Researcher: The target is the methicillin resistance regulatory protein MecI, from Bacillota: MEQIKLFDSEIKIMELLWDNGPTSAKNLSVMAQDRTGWNKNTTYTIIKKLIEKNAVKREEPNFVCIPLITREQVQLAETSNLINKLYKGSKKLFFASFIQNENLSKEEIEELRRIIEKNGK

The starting minibinder is: NDEDEEPSDETNLRMLRLAFRFYLRLSAGKPVIVRINGKERRYERGEPDKLAEDLRKKSNPRFMRLAGILLQGDVFIIAAMQ

The predicted pose of the binder on its target:
Amino acid sequence: MEQIKLFDSEIKIMELLWDNGPTSAKNLSVMAQDRTGWNKNTTYTIIKKLIEKNAVKREEPNFVCIPLITREQVQLAETSNLINKLYKGSKKLFFASFIQNENLSKEEIEELRRIIEKNGK
Amino acid sequence: NDEDEEPSDETNLRMLRLAFRFYLRLSAGKPVIVRINGKERRYERGEPDKLAEDLRKKSNPRFMRLAGILLQGDVFIIAAMQ
């Protein structure tokens, strides 16, 4: 399954949209300049890339940018992609490694077991 | 101007483990103490959303990637088991 990959610059623009809702490209460029120091052309280029990736749509007449993906979708995809990359998609190996490396307390292990059993049959 | 700093896989994995550890501690009723912007902050049971929000406000995409665990930790764990 292919997942949307967002560069750090693109995530910064998506964060503005998720925090503020639909926002004109002009207002986005002002907010981005305040946070990052980027010029307007940099922000417009990033918005175009986000549109090409189907992460944002732009509506007339004021070029209002609307996020098409949620913060949670990106967060879950990025975490799953890392597990796929480092553990060949074996979530079991990830959690086994996590338990081994983190010296979890008995309460933490019980909580992890309880969460896993929610997916239980 | 697409020059993005991509953190190493090892750094991302370390942050992922830390986020899971924080989630499990808070879910198990144990407090989490972290240093954010040079100040110690204490988070109690029922406050994982507040910790995730405070970490996101650092405008660091690395924290963006990992804050989701604090907001949806059980959903992520359950989805990862599928």
């Amino acid at each position: 399954m292919e997942q949307i990959k967002l560069f750090d610059s693109e995530i910064k623009i998506m964060e503005l949209l998720w925090d503020n809702g639909p926002t004109s490209a002009k207002n986005l460029s002002v907010m981005a300049q305040d946070r990052t120091g980027w010029n307007k052309n940099t922000t417009y280029t990033i918005i175009k890339k986000l549109i090409e990736k189907n992460a944002v749509k732009r509506e007339e007449p004021n070029f209002v940018c609307i996020p098409l993906i949620t913060r949670e979708q990106v967060q879950l995809a990025e975490t799953s992609n890392l597990i796929n990359k480092l553990y060949k998609g074996s979530k079991k190996l990830f959690f086994a490694s996590f338990i081994q490396n983190e010296n979890l307390s008995k309460e933490e292990i019980e909580e992890l077991r309880r969460i896993i059993e929610k997916n239980g049959k | 101007n697409d020059e993005d700093e991509e953190p190493s896989d090892e750094t991302n994995l370390r942050m992922l483990r830390l986020a899971f550890r924080f989630y499990l501690r808070l879910s198990a009723g144990k407090p989490v103490i972290v240093r954010i912007n040079g100040k110690e902050r204490r988070y109690e049971r029922g406050e994982p959303d507040k910790l995730a929000e405070d970490l996101r406000k650092k405008s660091n995409p690395r924290f963006m990637r990992l804050a989701g665990i604090l907001l949806q930790g059980d959903v992520f764990i359950i989805a990862a088991m599928q």

Modeller: Every structure and every effect on binding here is a computed prediction, not a measurement.

Researcher: The first trial is I69M, in the binder's third helix. How does it stack up against the starting design?

Modeller: Ahead of it in predicted binding, so M69 is carried forward. Isoleucine rests against target T79, whereas methionine only grazes it. Binder M64 trades target Q75 for K12 and E15, and binder R65 gains a hydrogen bond to the backbone of target L6. The benefit may therefore be indirect.

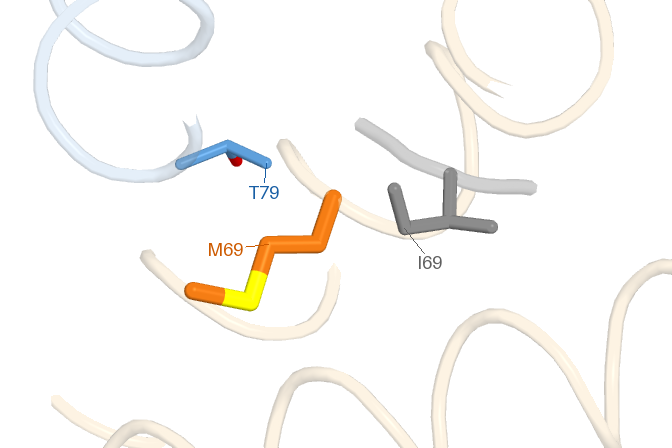
I69M beside target T79, with the old side chain gray, the new one orange and target residues blue. These views use one predicted model apiece and draw its polar contacts as dashes; the description keeps to bonds found in a majority of the models.

Researcher: Would Q82N, at the binder's C-terminus, be a step backward?

Modeller: Yes, predicted binding worsens. Neither amide keeps a lasting hold on the target. Binder L24 loses target E108 and binder M64 loses target K12, but nothing at the replacement itself explains the result.

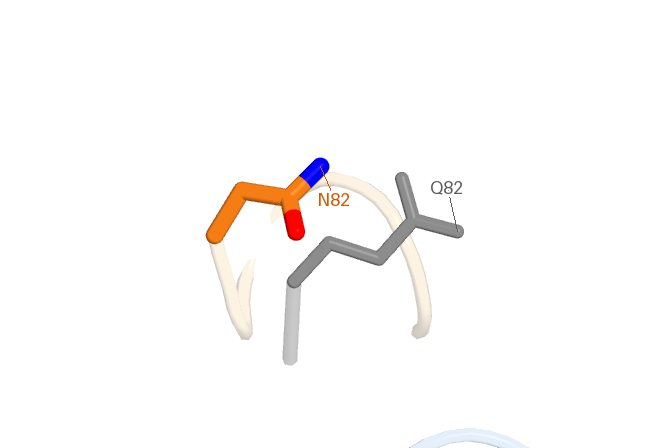
Q82N, with no target residue near enough to show.

Researcher: Say we put Q72S into the third helix. Gain, loss, or no real change?

Modeller: A predicted loss. Glutamine lies against target Q75 and L76, while serine only brushes E72 and Q75. It is probably too short to cover that stretch of target helix.

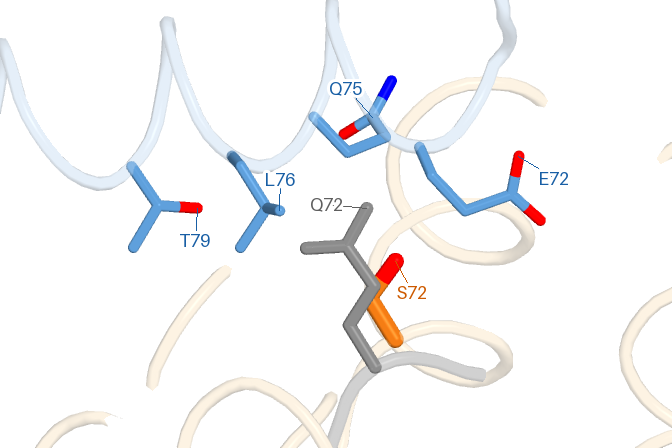
Q72S with target E72, Q75, L76 and T79.

Researcher: How does M81S, at the end of that binder helix, compare with the best design so far?

Modeller: It is predicted to fall behind. Methionine reaches target I116, but serine gives that up and just skims target K91. Losing a hydrophobic contact with little in return is the likely cost.

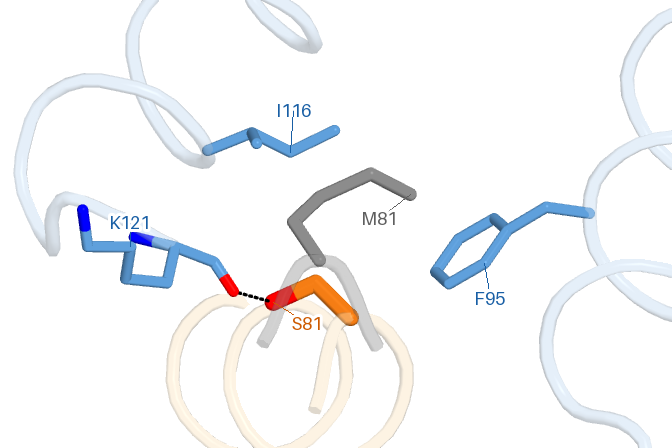
M81S with target F95, I116 and K121.

Researcher: Would F76R, also in the third helix, set the binder back?

Modeller: Yes, modelled binding weakens. The phenylalanine ring sits among target T79, I83, K91 and F95, a largely nonpolar patch. Arginine leaves it for a salt bridge with target E72, which apparently cannot repay the lost packing.

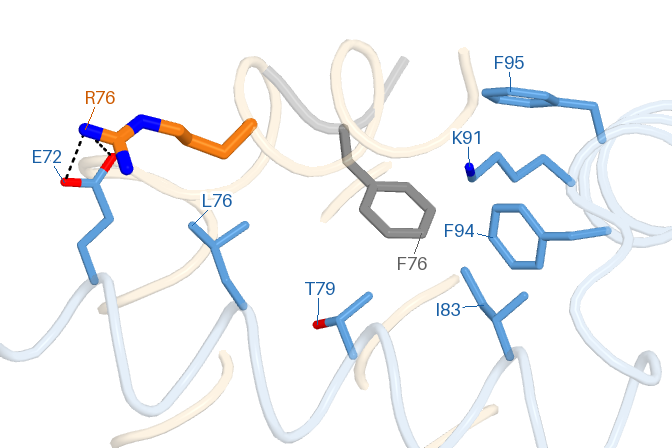
F76R with target E72, T79, I83, K91 and F95.

Researcher: Suppose we combine S59D, in a loop, with M64N and I78S in the third helix. Gain, loss, or neither?

Modeller: A computed loss. Binder position 59 exchanges a backbone hydrogen bond to target K12 for a salt bridge with R35. Binder N64 keeps target E15 but drops I11 and K12, and binder S78 still meets target N119. Reduced nonpolar contact may matter, though no single replacement can be blamed.

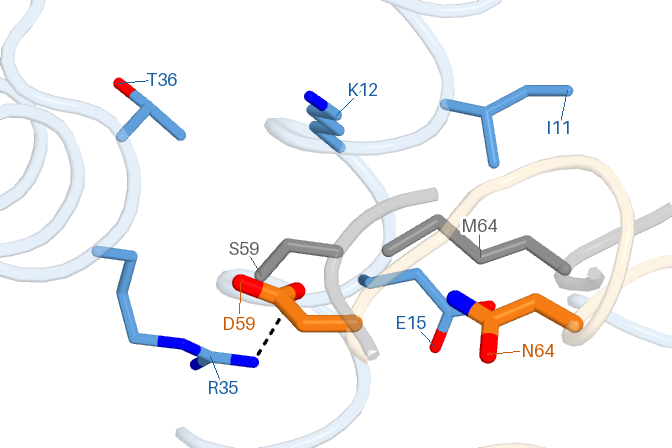
M64N and S59D with target I11, K12, E15 and R35.

Researcher: How do L16P and F20Y in the first helix, together with F76L, stack up against the best design so far?

Modeller: Far behind in the prediction, with no reliable placement on the target. Binder L16 had touched target T79, L82 and F94, and binder F20 had met target F94, F95 and F98. Proline tends to break helices, tyrosine adds a polar hydroxyl, and leucine removes a ring. Any could contribute.

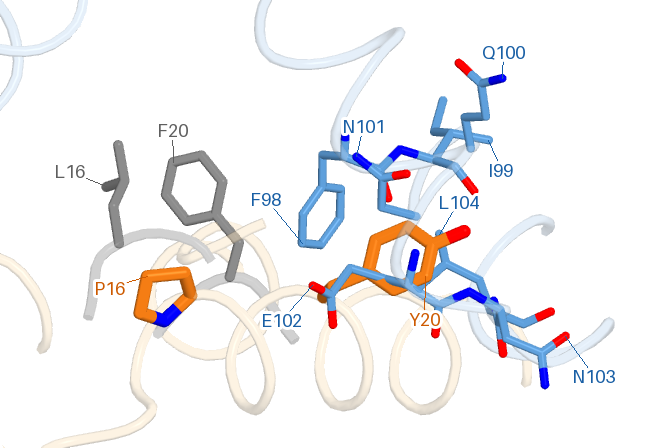
F20Y and L16P, overlaid on the earlier design's pose, with target F98 through L104.

Researcher: Would E5D in the opening loop, D9E in the first helix and I78L in the third be a step backward?

Modeller: Yes, a large one for predicted binding. Binder D5 gains contact with target F7 and a backbone hydrogen bond with D8. Binder E9 keeps the salt bridge to target K85 but loses L86, while binder L78 touches target I115 as well as N119. These modest changes don't explain so large a drop.

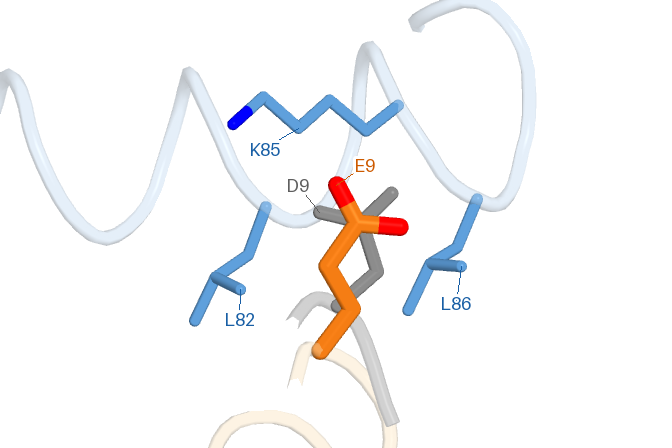
D9E with target L82, K85 and L86.

Researcher: Say we make L16D alone. Does binding gain, lose or hold steady?

Modeller: It is expected to lose heavily, and no dependable complex emerges. Leucine fits against target T79, L82 and F94. Burying a carboxylate there would probably strip away its water without supplying a charged partner.

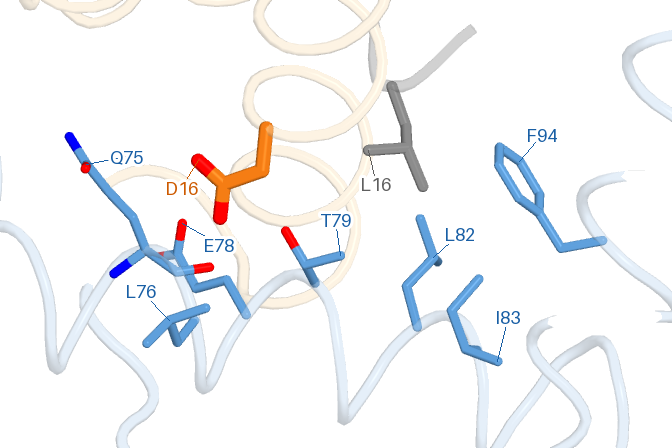
L16D, overlaid on the earlier design's pose, with target T79, L82, I83 and F94.

Researcher: Where does F76Q stand against the best design so far?

Modeller: Far behind in modelled binding. The bound arrangement is too uncertain to assign new contacts. A polar amide seems a poor substitute for a ring beside target I83 and F95, consistent with the arginine trial.

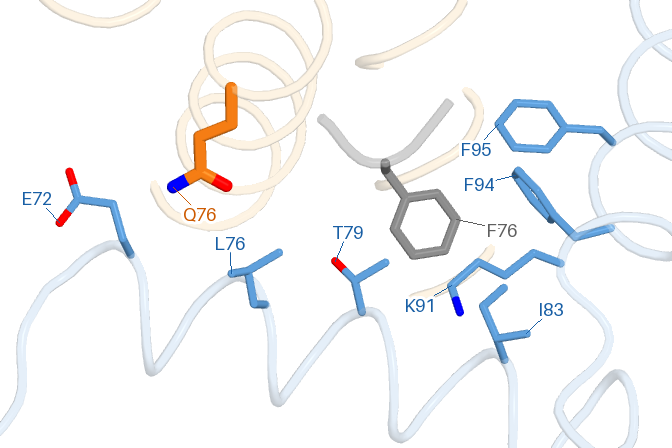
F76Q, overlaid on the earlier design's pose, with target T79, I83, K91 and F95.

Researcher: Would L13I and L24G in the first helix, plus F76L, be a setback?

Modeller: Yes, predicted binding falls sharply, with no trustworthy pose. Binder L13 had contacted target L86, Y87 and F94, and binder L24 had contacted target F98, E108 and L112. Glycine removes a side chain and can loosen a helix, while the other replacements reshape hydrophobic surfaces. Their effects can't be separated.

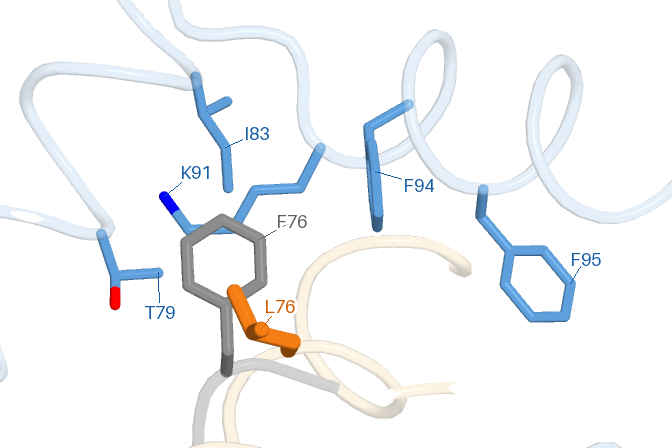
F76L with target T79, I83, K91, F94 and F95.

Researcher: Take Y23W in the first helix, K30Y in the following loop and R56A in the second helix. Gain, loss, or no real change?

Modeller: A large predicted loss, leaving the binder's placement unclear. Binder Y23 had leaned on target I115, and binder K30 and R56 had formed salt bridges with target E107 and E15, respectively. Removing both charges may hurt, as may tryptophan's bulk.

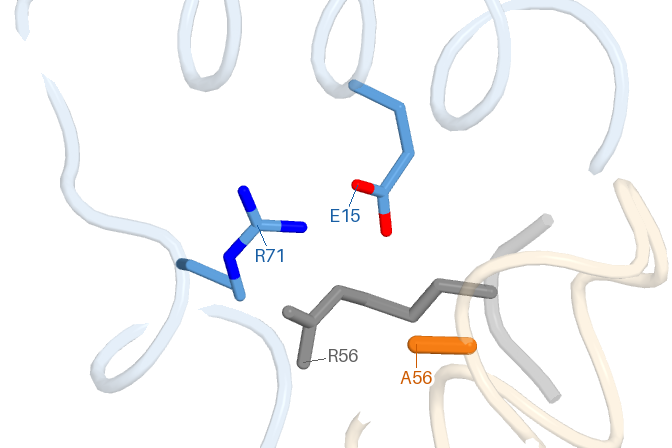
R56A with target E15 and R71.

Researcher: How does F76V measure up to the best design so far?

Modeller: It trails in predicted binding. Valine keeps target F95 but no longer reaches T79, I83 or K91. Alongside arginine and glutamine, this suggests the site needs size as well as nonpolar character.

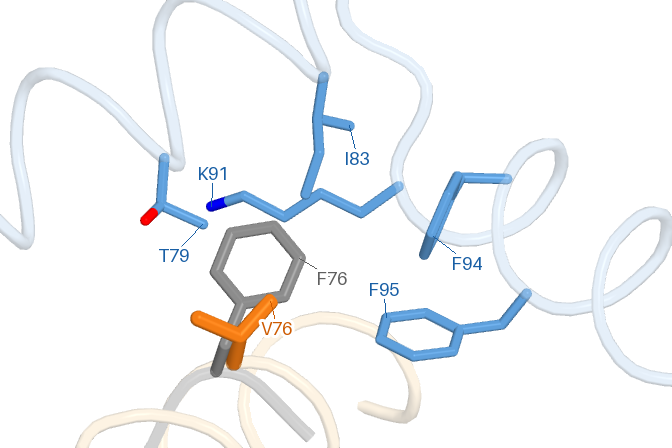
F76V with target T79, I83, K91, F94 and F95.

Researcher: Would E3D in the opening loop, with D74F and M81L in the third helix, be a step backward?

Modeller: No, it is predicted to be a large step forward, and all three are carried on with M69. Binder E3 had no stable partner, but D3 touches target S9, forms a salt bridge with K12 and makes a backbone hydrogen bond with D8, despite their like charges. Binder D74 only grazed target I115, whereas F74 settles against T79 and F94. Binder position 81 moves from target I116 to N119.

The pose also shifts, leaving binder F76 against target E72 and Q75. Both the anchored loop and the new ring on a nonpolar surface could help, but this trial isolates neither.

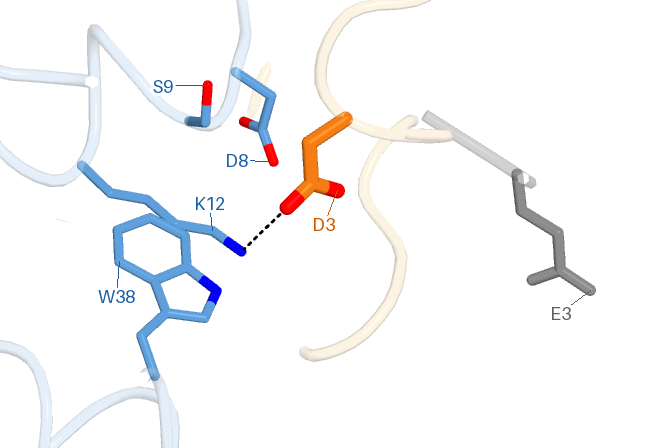
E3D, with the old binder overlaid on the new pose, beside target D8, S9, K12 and W38.

Researcher: Say we add I77Q to that design's third helix. Gain, loss, or neither?

Modeller: A modelled loss. Isoleucine touches target L76, T79 and K91, and glutamine retains only L76. A branched hydrocarbon probably fits this surface better than an amide does.

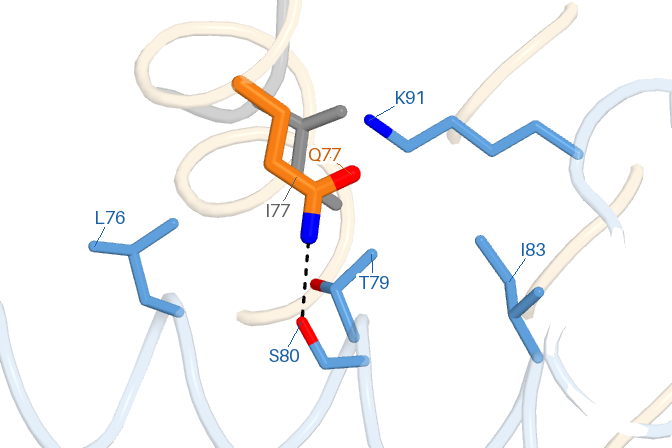
I77Q with target L76, T79, S80, I83 and K91.

Researcher: How do L16Y and F20V in the first helix, with L70I in the third, compare with the best design so far?

Modeller: They are predicted to land far behind, without a credible bound structure. Binder L16 had nestled against target L82, I83 and F94, and binder F20 had spanned target F94, F95, F98, L112 and I115. Binder L70 had met target E78, T79 and L82. Tyrosine may crowd its site, valine may leave a gap, and isoleucine branches differently, so the cause remains open.

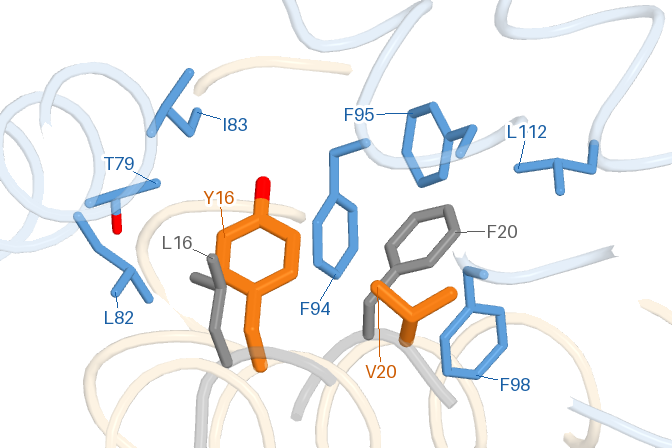
L16Y and F20V with target L82, I83, F94, F95, F98 and L112.

Researcher: Would D9E and R25V in the first helix, with L66F in the third, set the binder back?

Modeller: Yes, computed binding is much worse, and the pose moves. Binder E9 keeps target L86 but loses the salt bridge to K85, and binder V25 cannot replace arginine's bridge to target E108. Binder L66 had brushed target D8 and I11, while F66 finds no consistent partner. The lost charge pairs plausibly contribute.

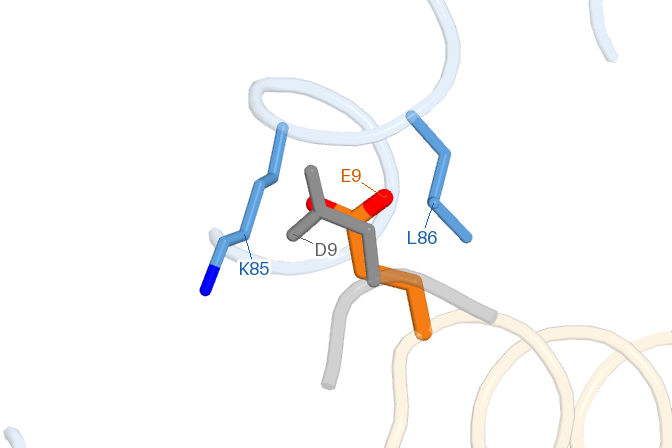
D9E with target K85 and L86.

Researcher: Suppose we make L13M and R21I in the first helix and R62Y in the third. Gain, loss, or no real change?

Modeller: A large predicted loss, with a shifted pose. Binder M13 adds target L82 and F94 to L86 and Y87, and binder Y62 adds target I11 to D8. However, binder I21, though touching target F98 and E102, lacks arginine's salt bridges to E102 and E108 and its hydrogen bond to the N103 backbone. The binder's opening loop also loses contacts. The extra packing may not make up for these polar links.

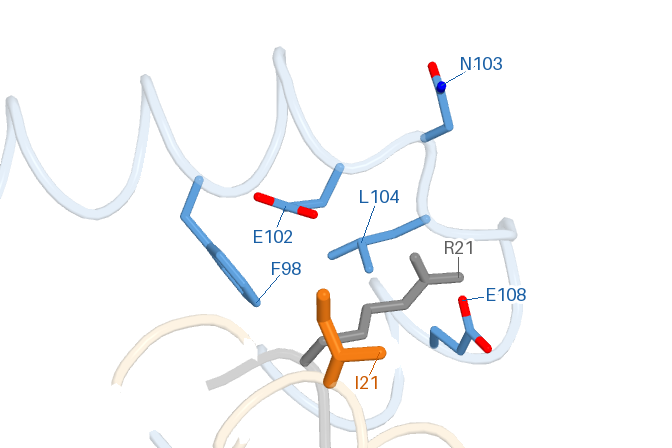
R21I with target F98, E102, N103, L104 and E108.

Researcher: Which design is best overall?

Modeller: The one carrying E3D, I69M, D74F and M81L, which has a confidently modelled interface and is predicted to bind far better than the start: NDDDEEPSDETNLRMLRLAFRFYLRLSAGKPVIVRINGKERRYERGEPDKLAEDLRKKSNPRFMRLAGMLLQGFVFIIAALQ

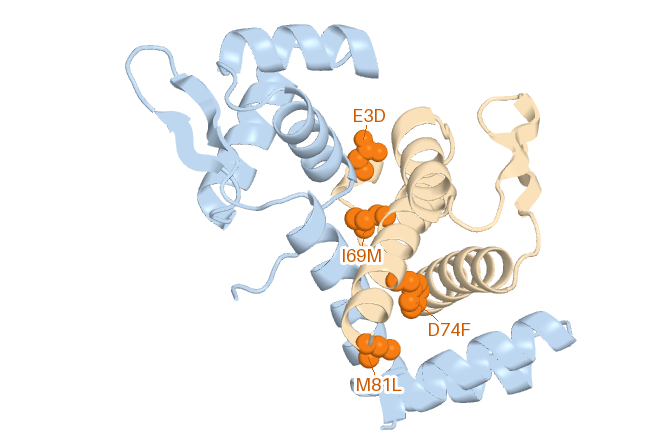
The final complex, with the target pale blue, the binder pale orange and side chains that differ from the start as orange spheres.

Researcher: What does this target want from a binder?

Modeller: The predictions favor a closely fitted hydrophobic core. Binder L13, L16, F20 and L24 cover the target surface around L82, L86, F94, F98 and L112, while binder L70, F74 and I77 gather around target T79. Single replacements support leucine over aspartate at binder position 16, methionine at 69, glutamine at 72, a large ring at 76, isoleucine at 77 and a sizeable nonpolar side chain at 81, though all except 77 were compared before the pose shifted.

Around that core, they favor complementary charges: binder D3 with target K12, binder D9 with target K85, binder R21 and R25 with target E108, and binder R56 with target E15. That evidence is less direct, since it comes from combined replacements. The predictions argue against putting polar or charged groups into the core, shrinking its side chains and, more tentatively, removing salt bridges or placing proline or glycine in the first helix.